Our starting design is an antibody Fv modelled against a GntR family regulatory protein from Micromonospora. Its heavy chain (HC) lays hydrophobic side chains along a target helix, while its light chain (LC) meets the neighbouring loops and strand.

Here is the target: MPRVSDRQRIAQDIRDKISSGEYAPGDKLPSLREMIAQYGVSAEPVRSALLILQAEGLIEGHQGKGTYVTPRPEHR

And here is the starting design: VH: QVQLVQSGAEVKKPGASVKVSCKASGYTFTDSTINWVRQATGQGLEWMGWMLPAIGYSGYAQKFQGRVTMTRNTSISTAYMELSSLRSEDTAVYYCARKSIYISPDGNNGMDVWGQGTTVTVSS VL: QSVLTQPPSVSAAPGQKVTISCSGSSSNIGSPYVYWYQQLPGTAPKLLIYSNNKRPSGIPDRFSGSKSGTSATLGITGLQTGDEADYYCGTWSNDPSYLYVFGGGTKLTVL

The predicted pose of the binder on its target:
């Protein structure tokens, strides 16, 4: 098995938390500083994981407000 | 102004590989993804995958896993898509398209800039 | 077959209005945002509507978008012969096989 990078491990952990509902649609994610402490890594693997999740459409950044789980489509 | 320019048409035999380039200009290459979309004659658009130039990471549609590789060279602002083990069904026009990865006041995170397309013909 | 369903074709006379539907399901859609693309014959697609109902610079206001639940609609008023094109909706998918999906496309004919 190839080595799992810190960015891949962090991205997968956040995906799992979104899938389980620990991070619900519309929730604000922990700050960059909080995630660095939580995962015990430098800033770059965290930033890279967040970029991947944003590219996947699972989270979205709001300038000056933080990073949020993308809202889910709702029945109307 | 903002522009994606693709490499020229290719004619390939079955079993070969093709590598299409997509040169970006007029914006910061690492601020967005490059998406690859193909279209066979008379058919709809088919998303193949995205590549994130900032970190060189790619996500592929399951159909293309194992046959496609999407890369970049940030020093020349160029993305590449390589498709291997070509078959006649791979005959299509291949497009690159830019998509923003941030939501901003302008809010545009669609595929807002497209290359001109690269025709790839696979024939025996 | 496409995860997003569009009618294969629509038609109307110059000056009239048409709507083009795009239907998905909540189990397949990972984003509340729907995008529309116009593809004129022989050209690359062009972004027409983003984030359900917003127009990029240069797109006239006779093009409009709306979304309700997992269905989206592109509206075109004041039809011109130059509007003859294929129209595609697109969105992110929750399906692990598809990170982004397009609808099957709708061919608009202006009579």

Every structure and binding effect you will see is a model's prediction, not an experimental finding. Numbering is sequential along each chain. Binder residues carry HC or LC, and unlabelled residues are the target's. Each round modifies the incumbent, the best design so far.

## Round 1

We begin with HC L to I at position 52, where the leucine rests on L51 and I52 of the target helix. The variant ranks better and becomes the incumbent. Isoleucine keeps those contacts and adds A55, so its branching probably fits this hydrophobic patch more closely.

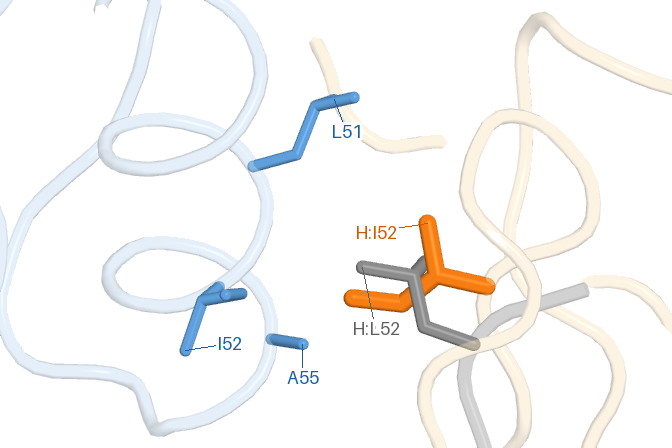
HC L to I at position 52 beside target L51, I52 and A55, with the old side chain gray, the new orange and the target blue. The close-ups each come from a single predicted structure, whose polar contacts are dashed; a bond that most other predictions lack is treated as absent in the text.

## Round 2

Next come LC P to R at position 32 and W to H at position 92. The proline touches T70; the tryptophan grazes A55 and G57. This is a better predicted binder, and both changes stay. Each new residue hydrogen-bonds to the E56 backbone, with arginine against L58 and histidine against E56 and G57. Polar groups may suit this helix end, though we cannot divide the credit.

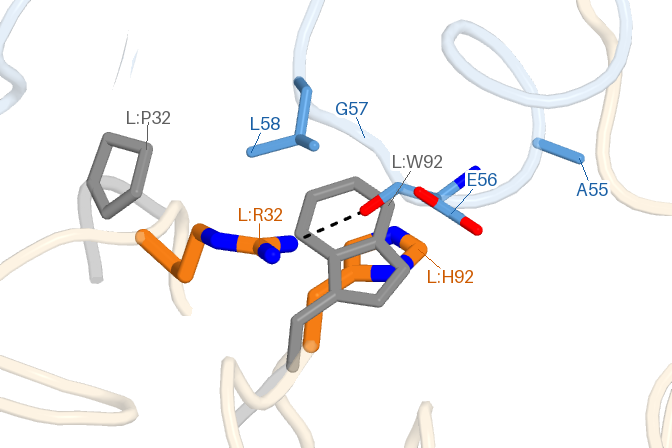
LC P to R at position 32 and W to H at position 92 near E56, G57 and L58, with the old binder overlaid on the new pose.

## Round 3

Now take HC I to N at position 55 and LC Y to F at position 33. The isoleucine covers S48, L51 and I52; the tyrosine meets T70. The pair ranks far worse. Asparagine hydrogen-bonds to S48 but leaves target I52, while phenylalanine adds P71 and P73. Lost hydrophobic cover may contribute.

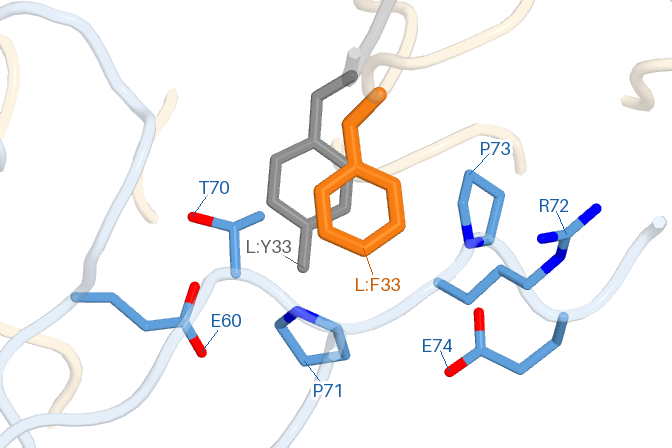
LC Y to F at position 33 near E60, T70, P71 and P73.

## Round 4

LC Y to F at position 33, beside T70, returns with HC Y to T at position 57, whose ring lies against R7 and I52. Together they are expected to reduce affinity. Threonine hydrogen-bonds to R7 and still touches target I52, and phenylalanine again reaches the prolines. Losing either the HC ring or the LC hydroxyl could be responsible.

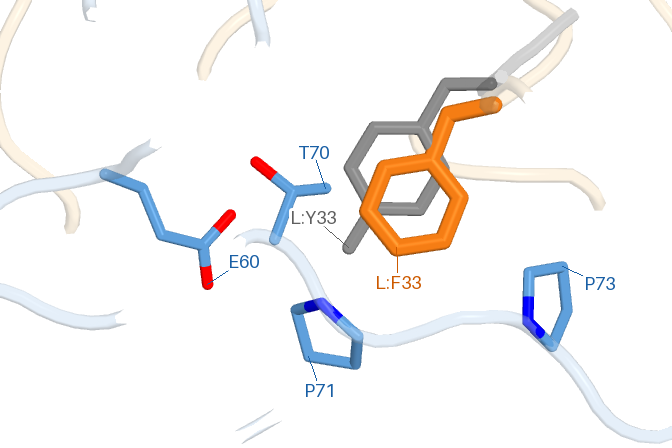
LC Y to F at position 33 beside E60, T70 and P71.

## Round 5

We combine HC Y to K at position 57, HC I to V at position 101 and LC Y to L at position 33. The originals touch R7 and I52, L51 and Q54, and T70, respectively. The result is far inferior by the score, with no reliable placement on the target. Lysine near R7 might be repelled, but that is conjecture.

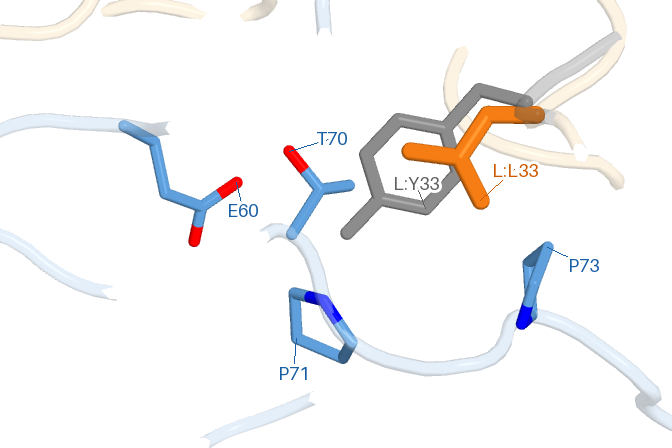
LC Y to L at position 33, overlaid on the earlier pose near E60 and T70.

## Round 6

Consider HC Y to W at position 102, which lacks a steady contact, and LC H to F at position 92, which bonds to the E56 backbone. The ranking hardly moves, so the incumbent stays. Tryptophan reaches G61; phenylalanine lies against E56 and G57 without the hydrogen bond. Perhaps a ring suffices there, or the changes offset each other.

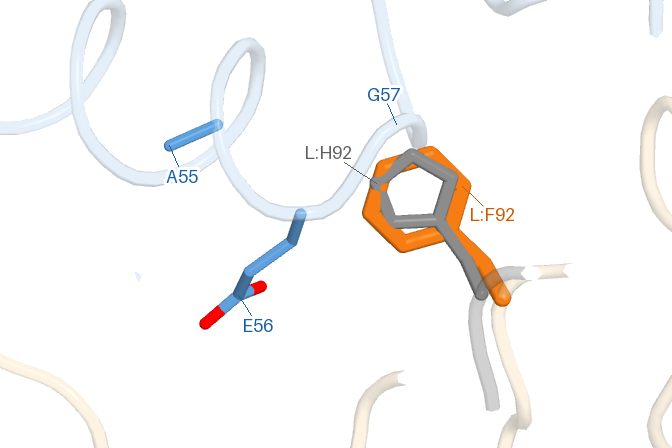
LC H to F at position 92 beside A55, E56 and G57.

## Round 7

Here we have HC I to W at position 52, on L51, I52 and A55, and LC N to D at position 52, which hydrogen-bonds to the P73 backbone. This is a far poorer predicted binder, without a dependable pose. Tryptophan may overcrowd the helix, and aspartate's side chain cannot donate a hydrogen bond.

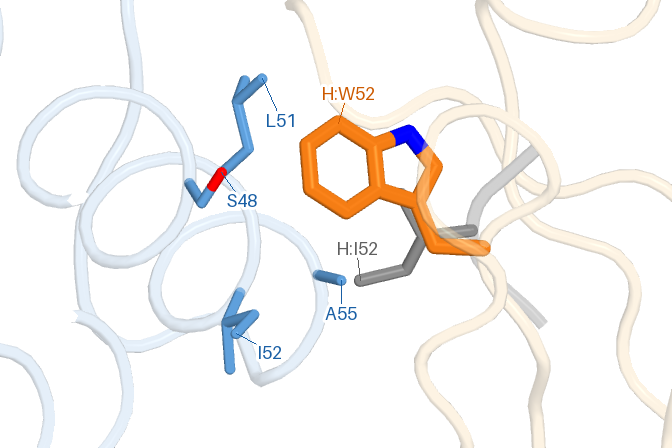
HC I to W at position 52 beside target L51, I52 and A55.

## Round 8

The changes are HC T to I at position 33, touching A55, and HC I to L at position 101, touching L51 and Q54. They are expected to enhance affinity, and we keep both. Isoleucine spans Q54 and A55; leucine retains its neighbours and bonds to Q54 through its backbone. HC K99 gains a hydrogen bond to the Q54 backbone, and HC N109 to E60, suggesting that their loop settles more snugly.

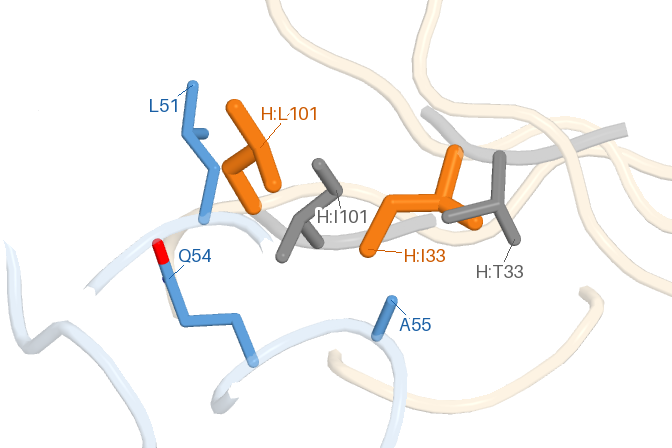
HC T to I at position 33 and I to L at position 101 beside L51, Q54 and A55.

## Round 9

What about HC I to E at position 52, on the hydrophobic patch, with HC S to R at position 104, which brushes Q63? The variant ranks far worse and cannot be placed reliably. Burying a charge against target L51 and I52 is a plausible cost, though the arginine may contribute.

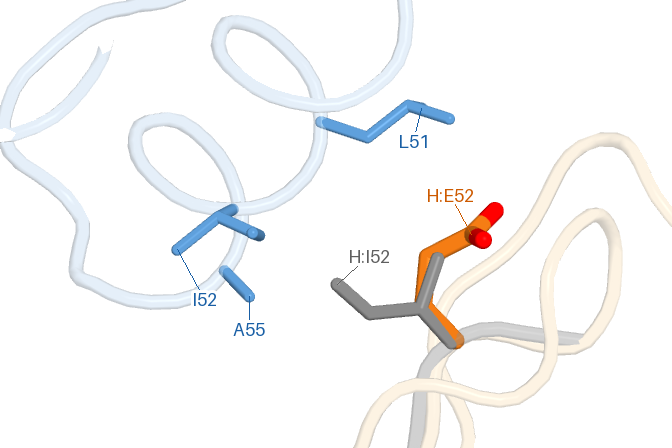
HC I to E at position 52, overlaid on the earlier pose near target L51, I52 and A55.

## Round 10

We pair HC Y to E at position 57, against R7 and I52, with LC R to Q at position 32, against L58 and the E56 backbone. Predicted affinity falls. Glutamate forms a salt bridge with R7 and glutamine keeps the backbone bond, but HC K99 and LC H92 lose theirs. Charge pairing apparently cannot cover the losses.

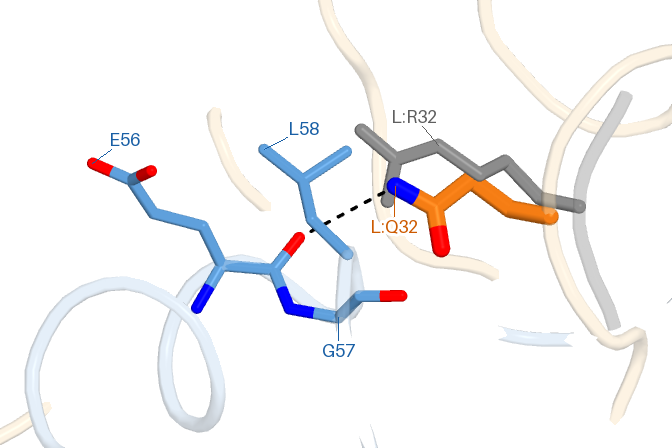
LC R to Q at position 32 beside E56, G57 and L58.

## Round 11

Next are HC I to F at position 52, on the hydrophobic patch, and LC S to M at position 31, which skims R72. By the score, this is far inferior. Phenylalanine keeps the same neighbours, but the pose shifts, methionine meets S19, and HC K99 and HC L101 lose contacts with Q54. The larger ring may displace the binder.

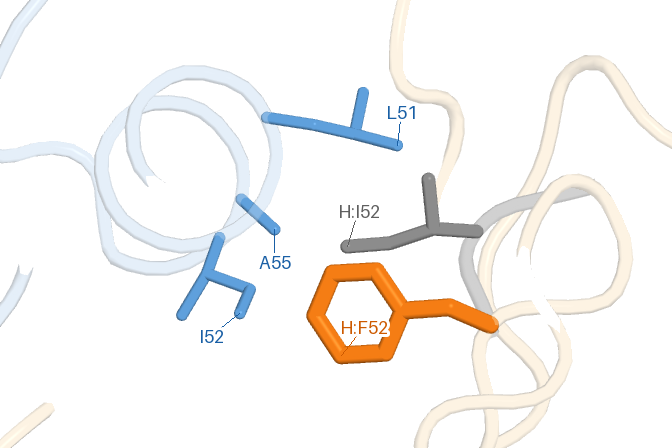
HC I to F at position 52 beside target L51, I52 and A55.

## Round 12

Now we try HC L to S at position 101 and I to Y at position 103. The leucine covers L51 and Q54; the isoleucine touches E60 and H62 and pairs its backbone with G61 and Q63. We get a poorer predicted binder. In a shifted pose, serine scarcely reaches the helix and tyrosine moves to R47 and L51. The loop probably loses its anchoring.

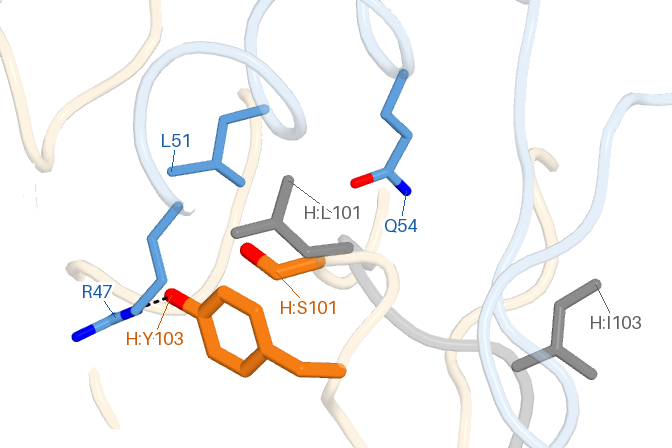
HC L to S at position 101 and I to Y at position 103 near R47, L51 and Q54, with the old binder overlaid on the new pose.

## Round 13

HC I to H at position 103, along the E60 strand, comes with LC S to W at position 31, at the edge of R72. This ranks worse. Tryptophan settles against R72, but histidine finds no stable partner and HC L101 loses its bond to Q54. A loosened HC loop may outweigh the new contact.

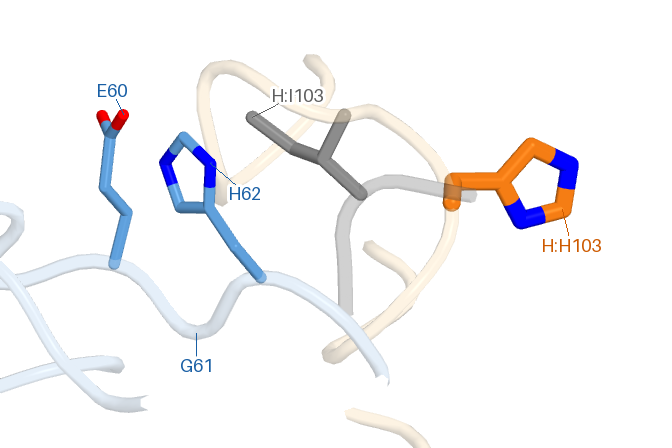
HC I to H at position 103 near E60, G61 and H62.

## Round 14

Take LC R to N at position 32, on E56 and L58, and LC Y to T at position 33, on T70 and P71. Predicted binding is about unchanged, and the incumbent stays. Asparagine only grazes G57, while threonine preserves the loop contacts. Neither large side chain seems essential.

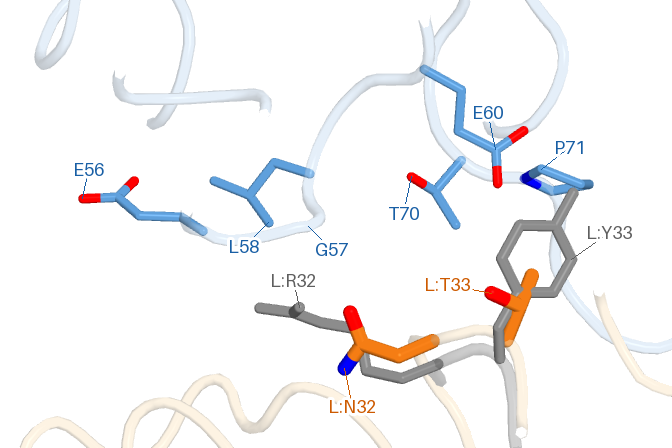
LC R to N at position 32 and Y to T at position 33 near E56, G57, T70 and P71.

## Round 15

HC I to F at position 52, on the helix, now accompanies HC I to Q at position 103, on the strand. The pair is expected to reduce affinity sharply. Phenylalanine retains the patch, glutamine has no lasting contact, and Q54 contacts drop away as in round 11. Crowding is again a reasonable suspect.

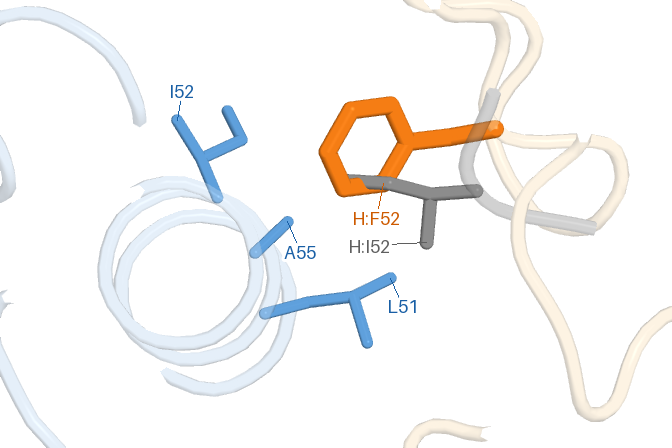
HC I to F at position 52 against target L51, I52 and A55.

## Round 16

We make HC W to Y at position 50, L to I at position 101 and I to T at position 103. The old residues touch A55, L51 and Q54, and the E60 strand, respectively. The variant is superior by the score, and all three changes stay. Tyrosine adds contact and a hydrogen bond with E56, isoleucine holds L51 and the bond to Q54, and threonine just brushes G61. LC Y33 also bonds to the R72 backbone. These polar gains may outweigh the lost strand contacts, but no change is isolated.

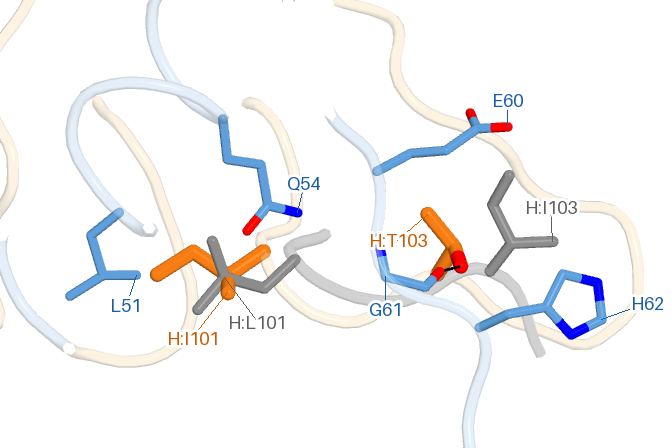
HC L to I at position 101 and I to T at position 103 near L51, Q54, E60 and G61.

## Round 17

Here the change is LC H to L at position 92, where histidine lies against E56 and G57 and bonds to the E56 backbone. It ranks worse. Leucine hardly reaches either residue, HC Y50 loses E56, and HC K99 loses its bond to Q54. Since phenylalanine is tolerated in round 6, a flat ring may matter more than the hydrogen bond.

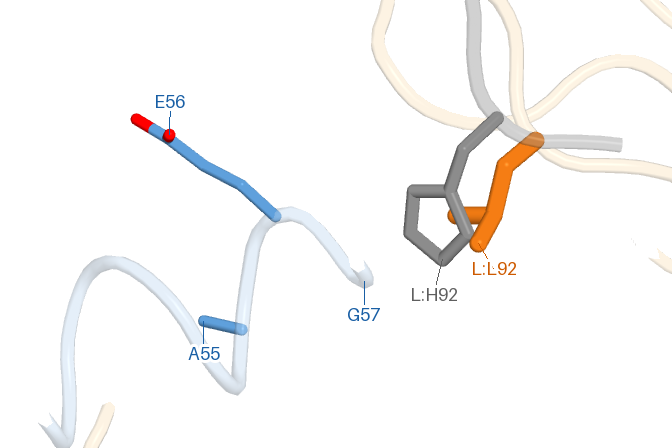
LC H to L at position 92 beside A55, E56 and G57.

## What the predictions favor

The best design comes from round 16 and ranks far better than the start, with a confidently predicted interface: VH: QVQLVQSGAEVKKPGASVKVSCKASGYTFTDSIINWVRQATGQGLEWMGYMIPAIGYSGYAQKFQGRVTMTRNTSISTAYMELSSLRSEDTAVYYCARKSIYTSPDGNNGMDVWGQGTTVTVSS VL: QSVLTQPPSVSAAPGQKVTISCSGSSSNIGSRYVYWYQQLPGTAPKLLIYSNNKRPSGIPDRFSGSKSGTSATLGITGLQTGDEADYYCGTHSNDPSYLYVFGGGTKLTVL

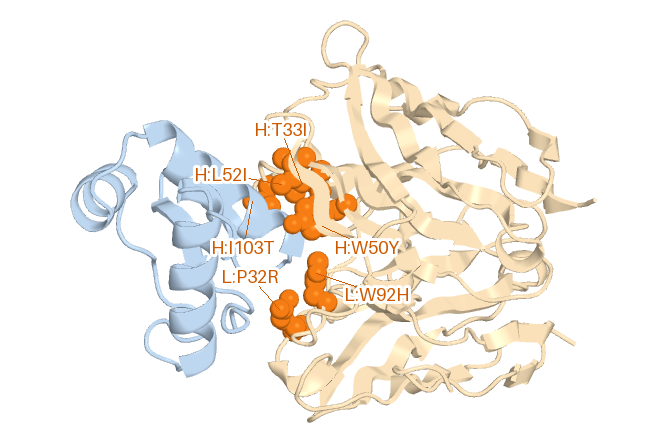
The final complex, with the target pale blue, the binder pale orange and side chains differing from the start as orange spheres.

The predictions favor moderately sized aliphatic residues at HC 33, 52, 55 and 101, covering the target helix from S48 to A55, with HC Y57 against R7 and I52. Isoleucine at HC 52 has the clearest support.

Around that core, they favor hydrogen bonds from HC Y50 to E56, HC K99 to Q54 and HC N109 to E60, plus a compact ring at LC 92. LC 32 and 33 appear more forgiving, and HC 103 accommodates beta-branched isoleucine or threonine.

The warnings come mostly from combined changes, but the predictions argue against bulk or charge at HC 52, small polar residues at HC 55 or 101, larger polar residues at HC 103, and removing the ring at HC 57 or LC 92.